The target is a bacterial inosine-5'-monophosphate dehydrogenase: MMCPVCGYDNLPGEEMCASCLQPLTQLDEPQPRDPLSEALMRTEVRELRPQKPITVLPTTSVRDAIRRMVEFSIGAVLVVNESGQLVGIFSERDVLMRVVGLHEQFENLPVSLFMTPNPEGVKDDHSVLFAVHKMDAGDYRHLPVVRDCKPLGVISARDILRFITNHL

The starting antibody Fv, numbered sequentially along each chain: VH: EVQLVQSGAEVKKPGSSVKVSCKASGGSFSDVIINWVRQAPGQGLEWMGGILVLHGITNYAQKFQGRVTITADESTSTAYMELSSLRSEDTAVYFCARIDLGETQAFDIWGQGTMVTVSS VL: QSVLTQPPSASGTPGLRVTISCSGSSSIIRNAFVNWYQHLPGTAPKLLIHSFSGRPSGVPDRFSGSKSGTSASLAISGLQSEDEADYYCAAIVGPLQSGVFGGGTKLTVL

A model of the two together, with the target as the first chain:
Amino acid sequence: MMCPVCGYDNLPGEEMCASCLQPLTQLDEPQPRDPLSEALMRTEVRELRPQKPITVLPTTSVRDAIRRMVEFSIGAVLVVNESGQLVGIFSERDVLMRVVGLHEQFENLPVSLFMTPNPEGVKDDHSVLFAVHKMDAGDYRHLPVVRDCKPLGVISARDILRFITNHL
Amino acid sequence: EVQLVQSGAEVKKPGSSVKVSCKASGGSFSDVIINWVRQAPGQGLEWMGGILVLHGITNYAQKFQGRVTITADESTSTAYMELSSLRSEDTAVYFCARIDLGETQAFDIWGQGTMVTVSS
Amino acid sequence: QSVLTQPPSASGTPGLRVTISCSGSSSIIRNAFVNWYQHLPGTAPKLLIHSFSGRPSGVPDRFSGSKSGTSASLAISGLQSEDEADYYCAAIVGPLQSGVFGGGTKLTVL
Repeated sequence: MMCPVCGYDNLPGEEMCASCLQPLTQLDEPQPRDPLSEALMRTEVRELRPQKPITVLPTTSVRDAIRRMVEFSIGAVLVVNESGQLVGIFSERDVLMRVVGLHEQFENLPVSLFMTPNPEGVKDDHSVLFAVHKMDAGDYRHLPVVRDCKPLGVISARDILRFITNHL
Repeated sequence: EVQLVQSGAEVKKPGSSVKVSCKASGGSFSDVIINWVRQAPGQGLEWMGGILVLHGITNYAQKFQGRVTITADESTSTAYMELSSLRSEDTAVYFCARIDLGETQAFDIWGQGTMVTVSS
Repeated sequence: QSVLTQPPSASGTPGLRVTISCSGSSSIIRNAFVNWYQHLPGTAPKLLIHSFSGRPSGVPDRFSGSKSGTSASLAISGLQSEDEADYYCAAIVGPLQSGVFGGGTKLTVL
């Protein structure tokens, strides 16, 4: 039975996820609900062909991070430290909610002050259903795809919708 | 090797101010946030505030807003915390600690602590 | 009224494993990195675990961290008498990076 939060494959009948301790008692027995849910459960995130991540350093200025979003026509950049570990995500929403209203020179400040730290992400071998659950639970439009704390890509709600329309 | 060395212990009267220094050596001082954390006797660790050294941007815990002033001097690699209108409950060990902005979001290096005693 | 909640005390037997929990709101656990500090009285705190599970150079591998749902955990295996200390979970939250500490857990080694 796959945990809806972390994607760990638990023994049937477990009351708690062995990996993340999420309660499993609110999950019914593993049964297909419908063909779409079954397809999403059996499809791995890597099959969505996640977009290559656009990254910045934690010390990158807000101005330069926004320029990267505009240049690549994307709604978010991943913040990756010098060791290659994903430490945050900086999005158009972060600009609107956290940056707008600051006085002059906010654009020169490091992105790490305004980013969303420790962004929830998925592994490339997680199910698409798990990714849908994470997006819904956190009201996210973008999820980083990670392995060993390093970014492999980004998937969006649009990527998932495209998969759904192609399989109906 | 990166170190933070703090000024020595202080004894102060109620109503006065104290200014504790925190000198960095062996690392970058410009891409860091210097934070101040205190521990009163029998109590846990309490974050007071921090300064983004390069830009001079400060952030203070609400409890200390109006009484704490944190500054930094990049030329001497030294940060300062001044706490005014001292009360007996301000008796504590005061630590500085850094966040290296290019690394993790954690206090990776700590000063040795400065005991401040407020008594009449 | 700590945003991060720890048990005030814990105990363990030498050679065995002890786990210290840290719970917080889903927004903190989801949107911040939880770190663990060891604090021996009379000394400075020491970073044990960063980012839920990362171990700094020089920290023994018997210290480990994990994340689940709305909580973080510090585990100490092969418990030794010198591990008797106060342990704090902490996070850096919000814009401009405010610090938040849990209430601390006093670990006794029996």

All structures here are modelled, so every effect on binding is a prediction rather than a measurement.

## Variant 1: VL R30Q/L96N

VL R30, in CDR-L1, grazes target P117, N118, E120 and Y140, while VL L96, in CDR-L3, brushes target L113. Predicted binding strength for the variant is lower than for the parent, so both mutations are dropped.

VL Q30 makes no lasting contact and VL N96 only skims target H103, although VH I57 now rests against target L109. Losing either the positive charge near target E120 or the hydrophobic leucine could account for the decline.

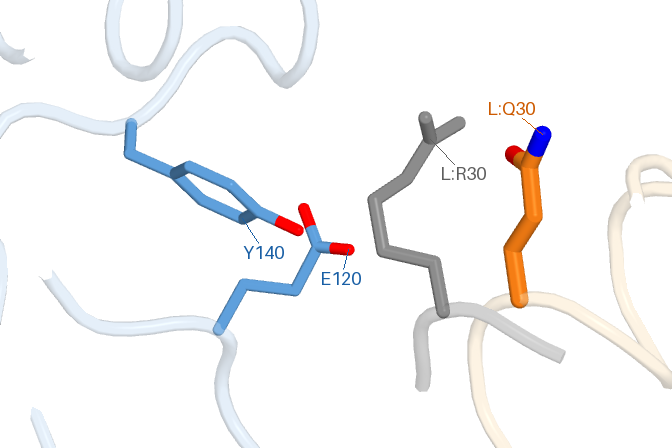
VL R30Q near target E120 and Y140, with the old side chain gray, the new one orange and target residues blue. In every panel, a dashed line is a polar contact in that particular model; the text follows the consensus of the predictions, so the two can differ.

## Variant 2: VH G102L/Q105E

In CDR-H3, VH G102 lightly touches target T59, N81 and E82, and VH Q105 lightly touches target S112 and M115. After these mutations, the binder is predicted to hold on far more loosely than the parent, which stays.

No reliable pose emerges. Added bulk and a new charge arrive together, so neither can be singled out.

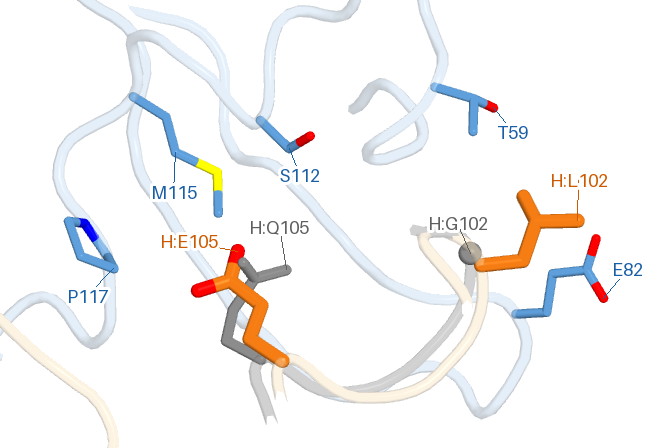
VH G102L/Q105E with target T59, E82, S112, M115 and P117.

## Variant 3: VH L101Y with VL R30K

VH L101, in CDR-H3, skims target P58, T59, P110 and S112, and VL R30 grazes target P117, N118, E120 and Y140. Relative to the parent, the pair makes the modelled interaction neither stronger nor weaker, and is not kept.

VH Y101 settles against target T59 and P110, with no net benefit. VL K30 stays near target E120, and its retained charge may be why it is tolerated.

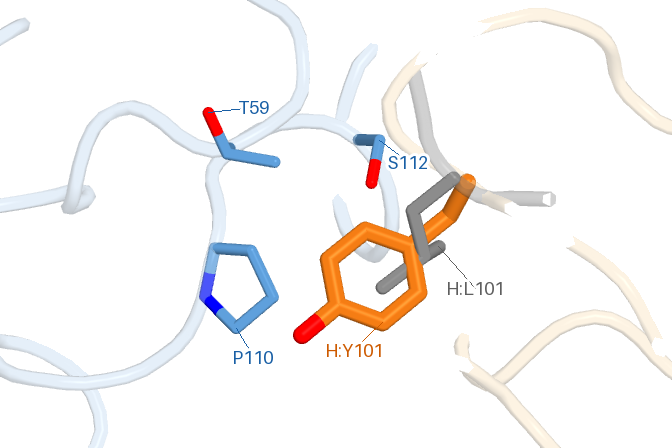
VH L101Y with target T59, P110 and S112.

## Variant 4: VH L101P/G102R

These CDR-H3 neighbours make glancing contacts, VH L101 around target P58 and P110, and VH G102 around target T59 and E82. The variant is predicted to bind much more weakly than the parent and is discarded.

Its placement is uncertain. Proline restricts the backbone just as the flexible glycine is lost, which may distort the loop.

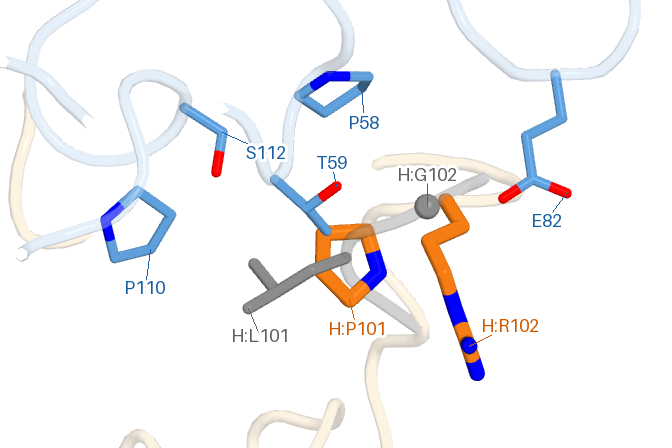
VH L101P/G102R laid onto the parent's pose, with target P58, T59, E82, P110 and S112.

## Variant 5: VH I57V with VL P95A

VH I57, in CDR-H2, just reaches target L109, and VL P95, in CDR-L3, just reaches target L113. With both trimmed, the binder is expected to bind about equally well, so the parent stands.

The smaller residues keep the same faint contacts, suggesting that little depended on the atoms removed.

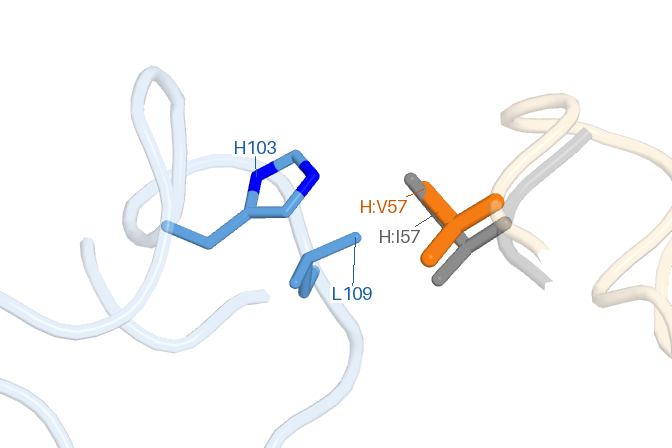
VH I57V with target H103 and L109.

## Variant 6: VL F33A

The CDR-L1 ring of VL F33 lies against target V87, P117 and N118. Computed binding strength seems level with the parent's, and the phenylalanine stays.

Alanine only brushes target P117 and N118, but VH I57 now meets target L109 and VL P95 meets target F114. These hydrophobic contacts may offset the missing ring.

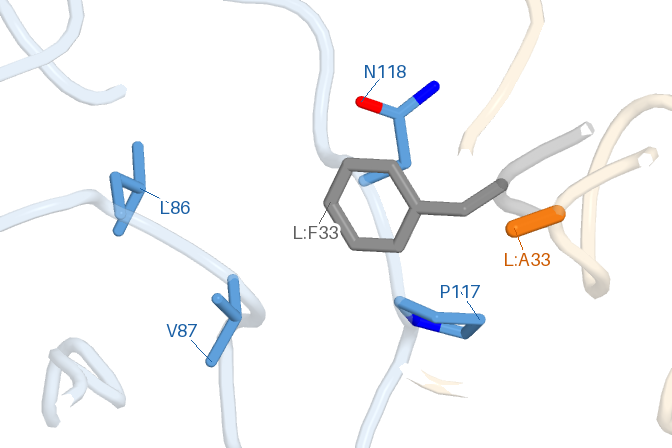
VL F33A with target L86, V87, P117 and N118.

## Variant 7: VH H55R

VH H55, in CDR-H2, hydrogen-bonds to the backbone of target N108 and leans on target L109. After this mutation, the predicted hold is far looser than the parent's, so histidine remains.

The model finds no convincing pose. A long, charged arginine probably cannot reproduce the compact ring's combination of hydrogen bonding and packing.

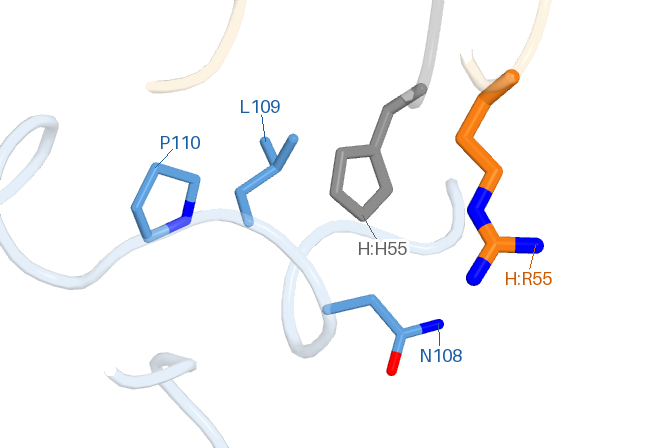
VH H55R with target N108, L109 and P110.

## Variant 8: VH L101F with VL F33S

VH L101 skims target P58, T59, P110 and S112, while VL F33 covers target V87, P117 and N118. Together the mutations make the predicted interaction much weaker, and both are dropped.

There is no dependable pose to inspect. Tyrosine and alanine were tolerated at these respective positions, so neither aromatic bulk nor ring loss alone readily explains the result.

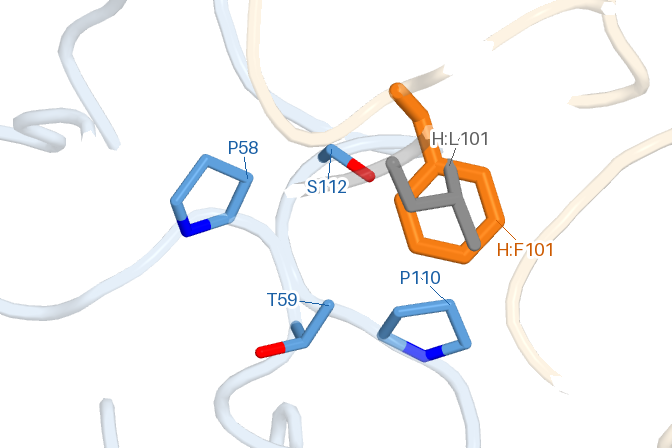
VH L101F with target P58, T59, P110 and S112.

## Variant 9: VH H55N/E103T

VH H55 engages target N108 and L109, while VH E103, in CDR-H3, sits close to the like-charged target E82. This variant is computed to bind far more weakly than the parent and is set aside.

The pose is unresolved. Threonine should relieve charge repulsion, so suspicion falls on losing the histidine again, though its effect is not isolated here.

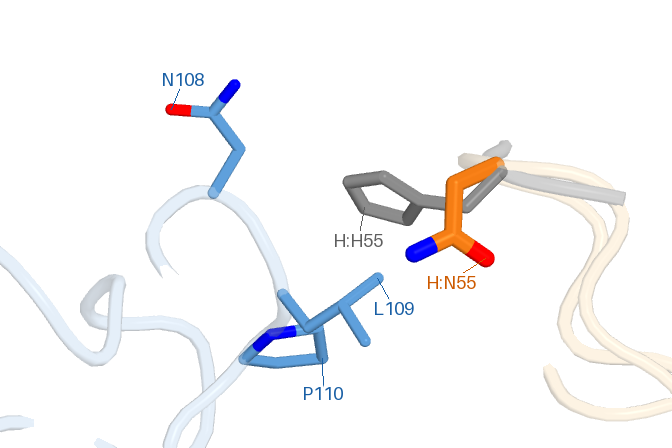
VH H55N laid onto the parent's pose, with target N108, L109 and P110.

## Variant 10: VL V34I/G54R

Neither VL V34, in CDR-L1, nor VL G54, in CDR-L2, touches the target consistently. With both mutations, the binder is expected to bind better, and it becomes the parent.

VL R54 reaches target Q85, while VL I34 stays out of contact. The arginine plausibly extends the interface, although an indirect contribution from isoleucine cannot be excluded.

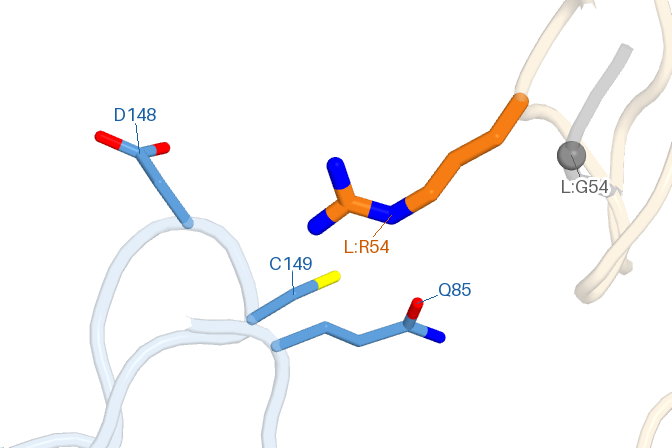
VL G54R with target Q85, D148 and C149.

## Variant 11: VH G102H/T104A

In CDR-H3, VH G102 grazes target P58, T59, N81 and E82, and VH T104 grazes target N81, Q85 and V87. Predicted binding strength is about level with the parent's, so neither mutation is retained.

VH H102 rests on target T59 and hydrogen-bonds to target E82, while VH A104 loses contact. Gain and loss may cancel, but position 102 can evidently accommodate a side chain.

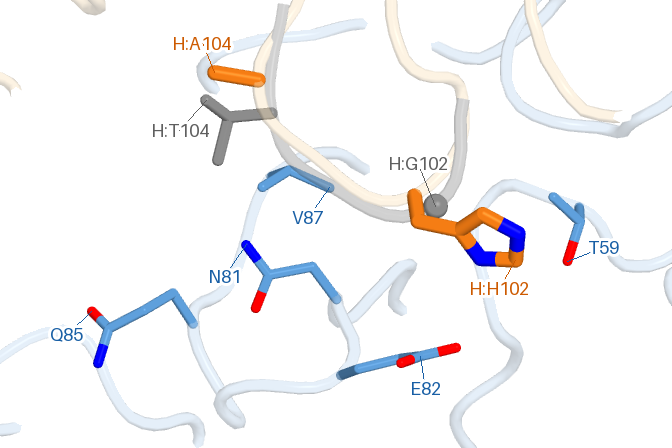
VH G102H/T104A with target T59, N81, E82, Q85 and V87.

## Variant 12: VH G102Y with VL A32Q

VH G102 lies near target T59 and E82, and the backbone of VL A32, in CDR-L1, hydrogen-bonds to target N118. After these mutations, the modelled hold is far looser, and the parent is unchanged.

No trustworthy pose results. Tyrosine may be too large, or glutamine may disturb that backbone bond.

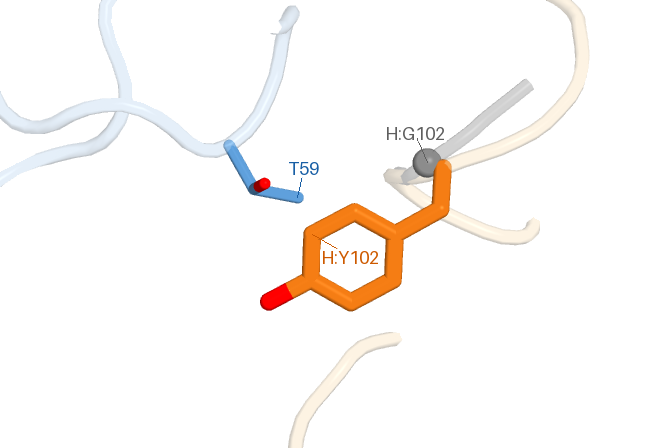
VH G102Y laid onto the parent's pose, with target T59.

## Variant 13: VH Q105M with VL Q97V

VH Q105 brushes target S112, M115 and P117. VL Q97, in CDR-L3, lies against target L113. Relative to the parent, the predicted interaction is much weaker, so both glutamines stay.

The binder has no well-defined placement. One or both amides may be needed, and in the starting design VL Q97 hydrogen-bonds to the backbone of target S112, which a valine side chain cannot do.

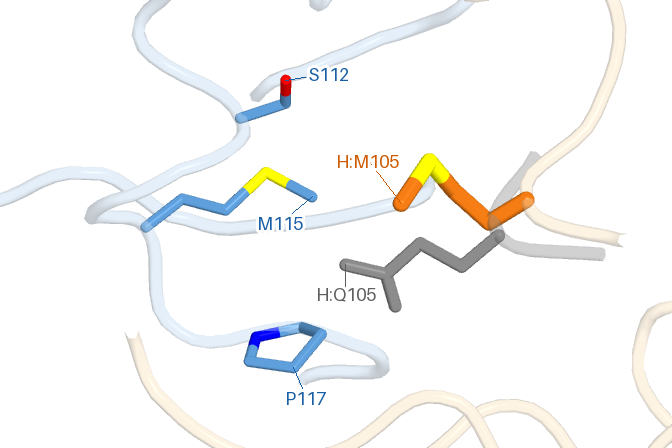
VH Q105M laid onto the parent's pose, with target S112, M115 and P117.

## Variant 14: VH I57L

In the current parent, VH I57 sits against target H103. The variant is predicted to bind more strongly and takes over as parent.

Leucine nestles against target L109 instead. It matches isoleucine in size but branches farther from the backbone, which probably suits this hydrophobic partner better. Valine, branched like isoleucine, brought no gain in variant 5.

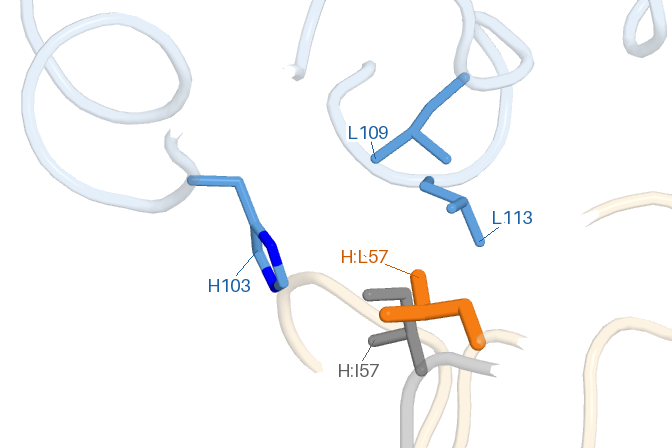
VH I57L with target H103, L109 and L113.

## Variant 15: VH G102L with VL G94L

VH G102 now shares a backbone-to-backbone hydrogen bond with target E82, while VL G94, in CDR-L3, only grazes target L113. With both leucines, the binder is expected to bind better, and both are kept.

VH L102 preserves that bond and lies against target T59 and E82. VL L94 covers target L113, M115 and P117. Elsewhere, VH L101 meets target T59, and hydrogen bonds join VH E103 to the target S83 backbone and VL N31 to target R98. Either leucine could drive the gain by burying more surface. Since variant 2 also carried VH G102L, its loss probably reflects VH Q105E or the different parent.

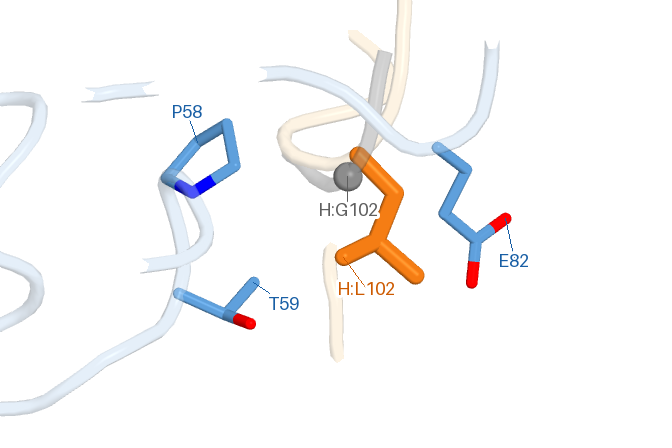
VH G102L with target P58, T59 and E82.

## What this target wants

The best design carries VH I57L/G102L and VL V34I/G54R/G94L: VH: EVQLVQSGAEVKKPGSSVKVSCKASGGSFSDVIINWVRQAPGQGLEWMGGILVLHGLTNYAQKFQGRVTITADESTSTAYMELSSLRSEDTAVYFCARIDLLETQAFDIWGQGTMVTVSS VL: QSVLTQPPSASGTPGLRVTISCSGSSSIIRNAFINWYQHLPGTAPKLLIHSFSRRPSGVPDRFSGSKSGTSASLAISGLQSEDEADYYCAAIVLPLQSGVFGGGTKLTVL

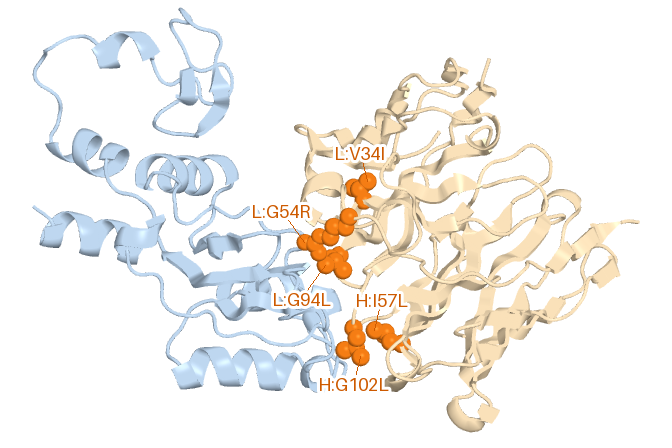
The final complex, with the target pale blue, the binder pale orange and side chains that differ from the start as orange spheres.

Its predicted binding is far better than the starting design's, though the modelled interface is only moderately certain.

The predictions favor hydrophobic cover for the target's stretch from L109 to P117. VH L52 and L57 meet target P110 and L109, respectively, while VL residues 94 to 97 cover target L113, F114, M115 and P117. Leucine at VH 102 suits target T59 and E82. VL F33 and F52 flank target N118, although the ring at VL 33 appears dispensable.

They also favor polar side chains that reach the target's backbone: VH H55 to target N108, VH E103 to target S83 despite the nearby acid, and VL R54 to target L86.

The clearest thing to avoid is replacing VH H55. On evidence from paired mutations only, the predictions also discourage replacing VH Q105 or VL Q97, enlarging VL A32, removing the charge at VL 30, and placing proline at VH 101 or arginine or tyrosine at VH 102.